The target is the ATP synthase epsilon chain from Actinomycetes.

Target sequence: MATLHVELLMPDRSLWSGEAGMVIAKTIDGDIGIMPGHSPVFGILSPGSLVRIREVPGDDSPGDAVRAAVRDGFLSVTNDRVSILTSTGQIAADVDVPAARSDLDSATNAAGAAAAVEESVDVRYARALLRAADQQA

Starting nanobody, numbered sequentially along the chain: EVQLVESGGGVVQPGGSLRLSCAASGFTVSSRGMYWYRQAAGIERELIASIFPPGTIDYVDSVKGRFTISRDNSENTMYLQMNSLRAEDTGLYYCATDDTTPDRFDEVWGQGTLVTVSS

Predicted complex (target, then binder):
Amino acid sequence: MATLHVELLMPDRSLWSGEAGMVIAKTIDGDIGIMPGHSPVFGILSPGSLVRIREVPGDDSPGDAVRAAVRDGFLSVTNDRVSILTSTGQIAADVDVPAARSDLDSATNAAGAAAAVEESVDVRYARALLRAADQQA
Amino acid sequence: EVQLVESGGGVVQPGGSLRLSCAASGFTVSSRGMYWYRQAAGIERELIASIFPPGTIDYVDSVKGRFTISRDNSENTMYLQMNSLRAEDTGLYYCATDDTTPDRFDEVWGQGTLVTVSS
């Protein structure tokens, strides 16, 4: 089975790197799914969204093998390589759930009015962390 | 609730064609990514095709050029047109999508439709 080479990167470290059969991300233009052989693409990640990685060789998970919350960033695809660059992100397994809940509360209070809460990147990212870790946000 | 029902499977000779349907309910087919998988006896399910809004389509090499994924928003149905069928295409074909219910990221599957390619 052909695979993608995937790198999920921050400026100072790699969050995840490996082979996969599919990457799913949310861009400002909508959801995008990448399989091997995909045409070149560049996308701007939706603020506070999930990157989902599936069909990892040797992983028998029925759904996503890796989930990551990203605050921002870019997705680049060429020659079966998927690069995801974010200033701030975390994979589900390493999410500190109590801290993410506290961050959500703090960001919600700082945003104030309900409309501002929905647009706050701090709120969106805290929710993404909780959703990555299968928590109610 | 999100549900998928496959149909259109059958027995066909090598080189023949079939069109599979995946009728969706509980969501609109234009709103999220959808997938086709197949499973031959004794083998794990294999992802073979995907379609993402507004129209990004990918195939695995083994079906590229022979299979075409599409959707009809008015029928709320995804299709898989299978041409130039080969014996190795025999298997149970499933459609799938993600359950986007809050706090969930599980796949939802149909029950499958059987395709048999034999002479």

All structures and binding effects here are computed predictions, and nothing has been measured.

## Candidate 1: positions 35, 52 and 58

Problem: The binder's Tyr35 rests on target Met22, its Phe52 on target Ile24, Ile32 and Gly33, and its Asp58 on target Met35 and His38. What follows from changing Tyr35 to Leu, Phe52 to Leu and Asp58 to Gly?

Solution: The candidate scores far below the start, which remains the parent sequence. No reliable pose emerges. Smaller side chains may leave hydrophobic surface uncovered, but no single replacement can be blamed.

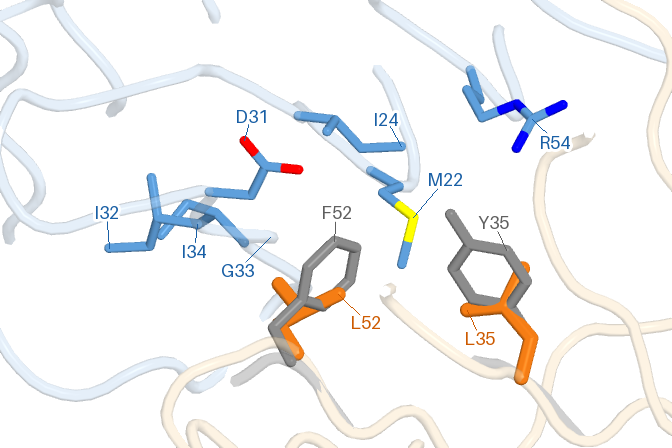
Phe52 to Leu and Tyr35 to Leu on the parent pose near target Met22, Ile24 and Ile32, with old side chains gray, new ones orange and target residues blue. Only one of the repeated predictions is pictured each time, with dashes for its possible hydrogen bonds; the text counts only contacts that most of the models share.

## Candidate 2: positions 52, 105 and 107

Problem: Binder Phe52 covers the target's Ile24 patch, Phe105 meets target Leu50, Arg52 and Arg131, and Glu107 pairs with target Arg54. What about Phe52 to Tyr, Phe105 to Glu and Glu107 to Gln?

Solution: Predicted affinity falls sharply, and the parent sequence stays. The binder cannot be placed confidently, perhaps because hydrophobic packing and a charge pair are disturbed together.

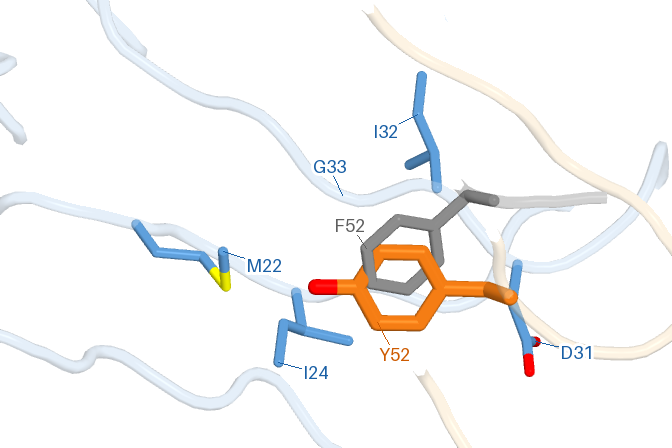
Phe52 to Tyr beside target Met22, Ile24 and Ile32.

## Candidate 3: position 100

Problem: Thr100, in the binder's CDR3 loop, has no lasting contact with the target. Does Thr100 to Glu matter?

Solution: The modelled interface improves, and this becomes the parent sequence. Glu100 lies against target Arg131 and forms a salt bridge with it. Added reach and negative charge probably put an idle position to work.

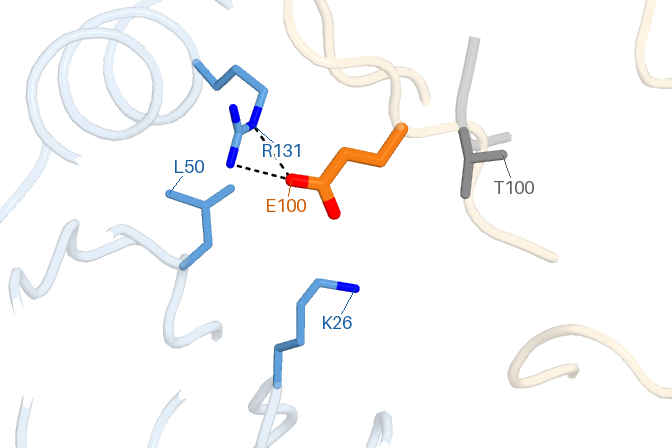
Thr100 to Glu with target Lys26, Leu50 and Arg131.

## Candidate 4: position 105

Problem: Binder Phe105 now touches target Arg52, Arg67 and Gln135, with a backbone hydrogen bond to the last. How does Phe105 to Gly fare?

Solution: It is a much poorer predicted binder and is dropped. No convincing pose is found. Glycine removes the packing side chain and may also loosen CDR3.

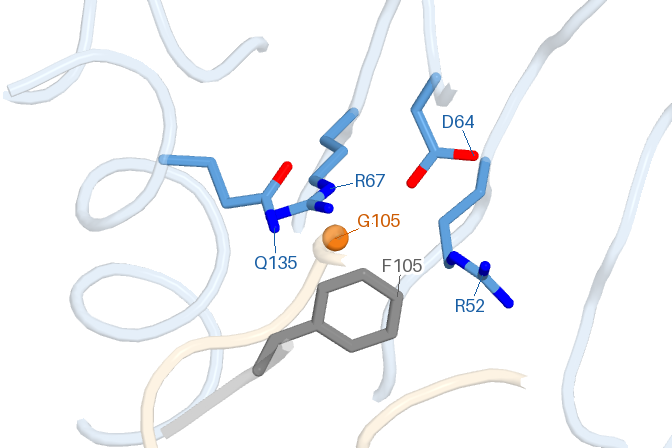
Phe105 to Gly on the parent pose, near target Arg52, Arg67 and Gln135.

## Candidate 5: position 58

Problem: Asp58, in the binder's CDR2, leans on target Met35. What does Asp58 to Pro do?

Solution: The replacement is expected to reduce affinity greatly and is not kept. The binder's placement is uncertain. Proline restricts the backbone and lacks an amide hydrogen, so it may distort this stretch.

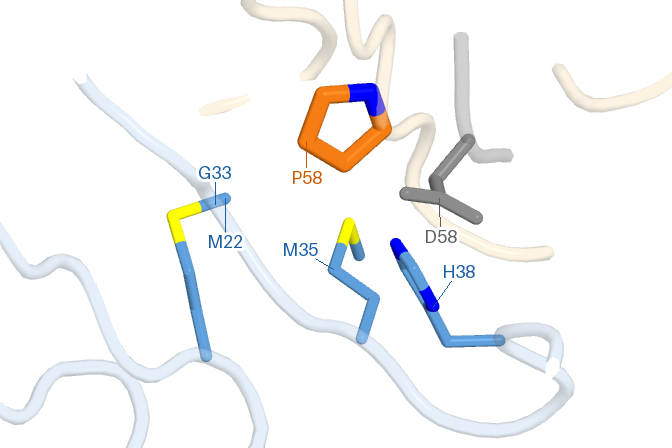
Asp58 to Pro near target Met35 and His38.

## Candidate 6: position 58 again

Problem: Asp58 to Glu lengthens the binder's acid beside target Met35 by one carbon. How does it compare?

Solution: It scores far below the parent sequence and is set aside. Yet Glu58 touches target Met35 and His38 and hydrogen bonds to the histidine, while binder Glu100 gains a salt bridge to target Lys26. These contacts do not explain the loss.

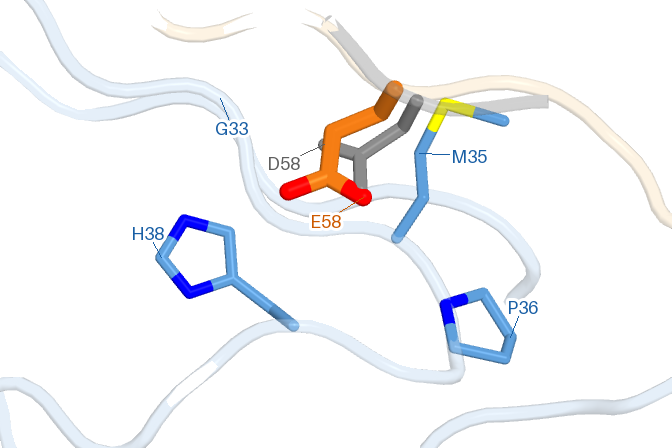
Asp58 to Glu with target Met35, Pro36 and His38.

## Candidate 7: charge at position 100

Problem: Binder Glu100 pairs with target Arg131. What happens when Glu100 to Lys reverses the charge?

Solution: Predicted affinity falls, so glutamate stays. Lys100 finds target Asp31 instead of Arg131, and binder Asp98 loses its salt bridge to target Arg54. The new pairing apparently fails to repay those losses.

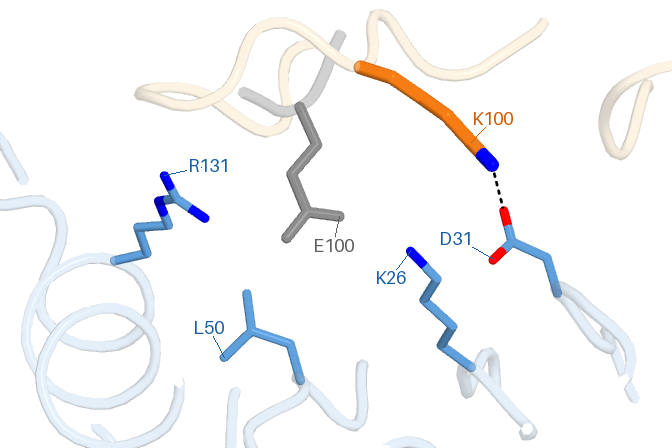
Glu100 to Lys among target Lys26, Asp31 and Arg131.

## Candidate 8: position 56

Problem: Thr56, in the binder's CDR2, sits against target His38. What is the effect of Thr56 to Ser?

Solution: The candidate is a better predicted binder and becomes the parent sequence. Ser56 hydrogen bonds to target His38, possibly because the hydroxyl turns more freely without a neighbouring methyl group.

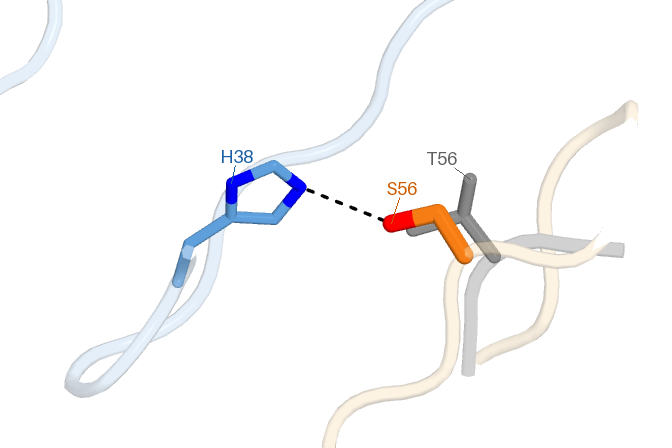
Thr56 to Ser beside target His38.

## Candidate 9: positions 35, 52 and 59

Problem: Binder Tyr35 and Phe52 share target Met22 and Ile24, with Phe52 also spanning target Asp31 through Gly33. Binder Tyr59 grazes target Met35. What comes of Tyr35 to Lys, Phe52 to Arg and Tyr59 to Trp?

Solution: The modelled interface deteriorates severely, and the parent sequence stands. There is no dependable pose. Charges probably suit this hydrophobic patch badly, although the three effects cannot be separated.

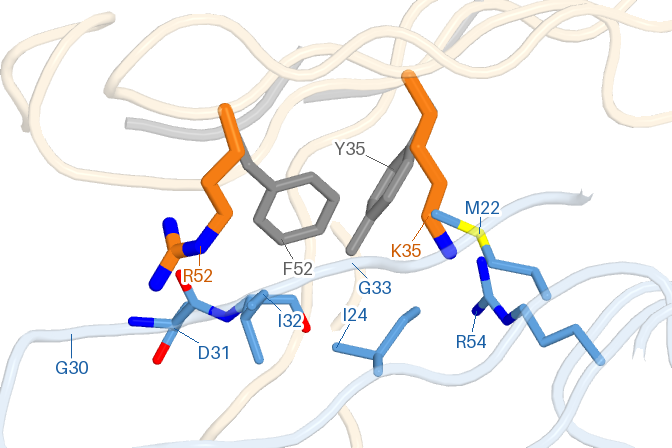
Phe52 to Arg and Tyr35 to Lys on the parent pose, near target Met22, Ile24 and Asp31.

## Candidate 10: positions 56, 103 and 105

Problem: Binder Ser56 hydrogen bonds to target His38. Binder Asp103 has a salt bridge to target Arg127 and a backbone hydrogen bond with target Ala137, while Phe105 lies on target Arg52 and Arg67. How do Ser56 to Thr, Asp103 to Glu and Phe105 to Leu fare together?

Solution: Predicted affinity rises, and all three enter the parent sequence. Thr56 again rests on target His38, and Glu103 meets target Leu104. Leu105 fits against target Leu50, Arg52 and Arg67, with a backbone hydrogen bond to Arg67.

Elsewhere, binder Tyr35 reaches target Arg54, and binder Tyr37 hydrogen bonds to the backbone of target Pro62. Less favourably, binder Asp58 loses target His38, and binder Asp106 nears the like-charged target Asp134. CDR3 may settle better overall, but no replacement earns the credit alone.

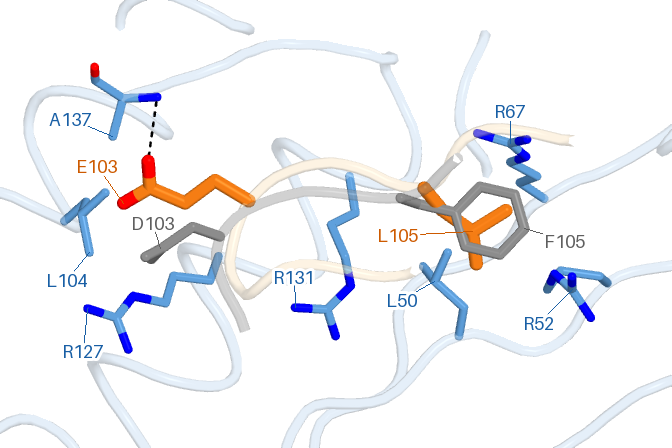
Phe105 to Leu and Asp103 to Glu with target Leu50, Arg67, Leu104 and Arg127.

## Candidate 11: position 50

Problem: Ser50, in the binder's CDR2, only brushes target Met22 and Met35. What does Ser50 to Arg bring?

Solution: Predicted affinity falls steeply, so serine remains. No trustworthy pose results. There is probably little room for a long, charged side chain beside the methionines.

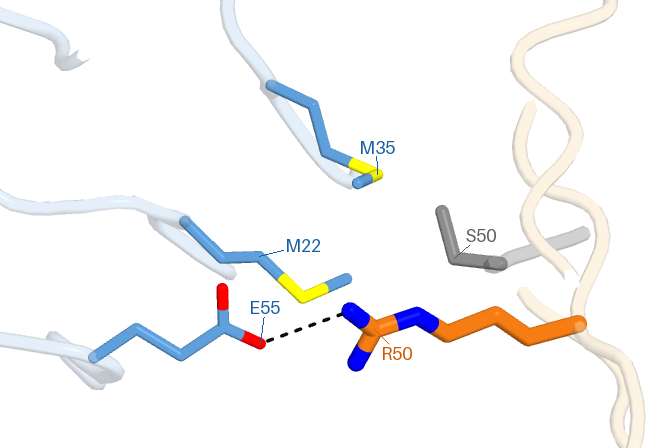
Ser50 to Arg near target Met22, Met35 and Glu55.

## Candidate 12: position 35

Problem: Tyr35, in the binder's CDR1, contacts target Met22, Ile24 and Arg54. How does Tyr35 to Asp compare?

Solution: This is a far poorer predicted binder and is discarded. The pose changes, and Asp35 only skims target Arg54. A short acid seems unable to replace the ring's hydrophobic coverage, even with an arginine nearby.

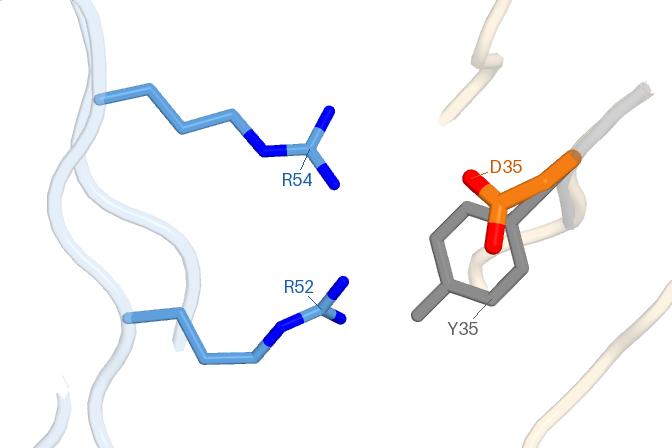
Tyr35 to Asp near target Arg52 and Arg54, with the parent laid onto the candidate's pose.

## Candidate 13: position 98

Problem: Asp98, in the binder's CDR3, forms salt bridges with target Arg52 and Arg54. What follows from Asp98 to Trp?

Solution: The candidate scores far below the parent sequence, which is retained. Its pose is unresolved. Tryptophan cannot balance the arginines' charge, and its bulk may crowd them.

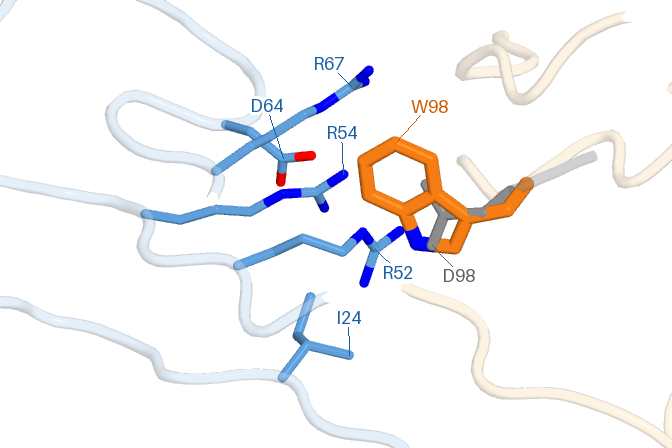
Asp98 to Trp on the parent pose, beside target Arg52 and Arg54.

## Candidate 14: size at position 105

Problem: Binder Leu105 nestles against target Leu50, Arg52 and Arg67. What does Leu105 to Trp change?

Solution: The modelled interface deteriorates greatly, and leucine stays. Trp105 keeps those partners and adds target Arg131 and a backbone hydrogen bond to target Gln135. However, binder Glu100 stops packing against Arg131 and approaches the like-charged target Asp31. Binder Tyr37 also loses its bond to target Pro62, and binder Glu44 its packing against target Asp60. The large ring may gain contacts at other residues' expense.

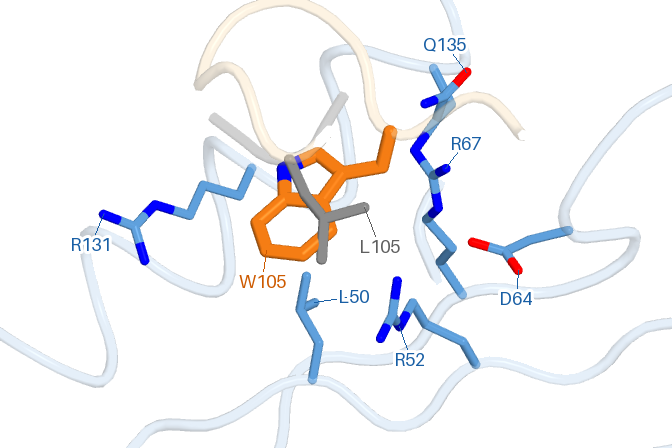
Leu105 to Trp among target Leu50, Arg52, Arg67 and Arg131.

## Candidate 15: positions 52, 59 and 104

Problem: Binder Phe52 covers target Met22, Ile24 and Asp31 through Gly33. Binder Tyr59 and Arg104 lightly touch target Met35 and Arg131, respectively. What about Phe52 to Trp, Tyr59 to Trp and Arg104 to Met?

Solution: The combination is expected to reduce affinity and is not adopted. Trp52 loses target Met22, Trp59 grazes target Met35 and Pro36, and Met104 has no steady partner. Binder Asp58 gains contacts, but binder Tyr35 and Tyr37 lose target Arg54, and Tyr37 also loses target Pro62. The replacements may jointly shift how the binder sits.

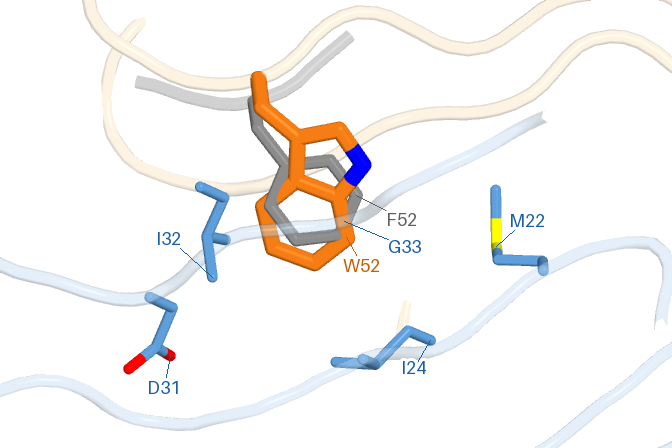
Phe52 to Trp with target Met22, Ile24 and Ile32.

## What the predictions favor

Candidate 10 is the best overall and scores far above the start. It carries Thr100 to Glu, Asp103 to Glu and Phe105 to Leu.

Final sequence: EVQLVESGGGVVQPGGSLRLSCAASGFTVSSRGMYWYRQAAGIERELIASIFPPGTIDYVDSVKGRFTISRDNSENTMYLQMNSLRAEDTGLYYCATDDETPERLDEVWGQGTLVTVSS

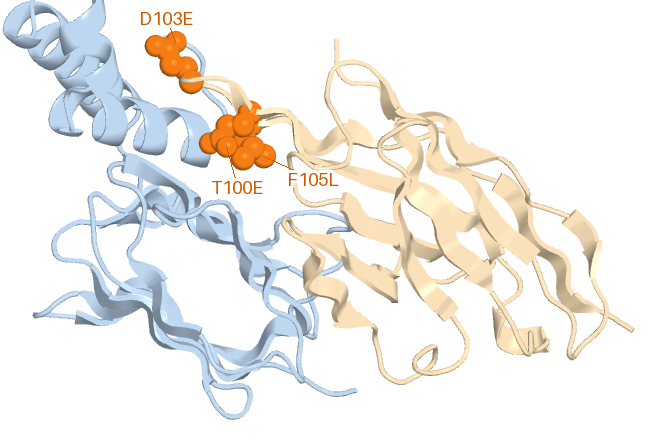
The final complex, with the target pale blue, the binder pale orange and side chains that differ from the start as orange spheres.

The predictions favor a binder that covers the target's Met22 and Ile24 patch with aromatic rings, here Tyr35 and Phe52, although Phe52 is never changed alone. They also favor CDR3 acids facing the target's basic residues: Asp98 for Arg52 and Arg54, Glu100 for Lys26 and Arg131, and Glu107 for Arg54 and Arg67.

Binder position 105 suits a hydrophobic side chain such as leucine or phenylalanine, with glycine apparently too small and tryptophan too large. Position 56 suits a small hydroxyl residue beside target His38. Serine wins the direct comparison there, even though the best design has threonine.

On the binder, the predictions argue against aspartate at 35, arginine at 50, proline or glutamate in place of Asp58, tryptophan at 98 and lysine at 100. Extra contacts alone do not promise higher predicted affinity.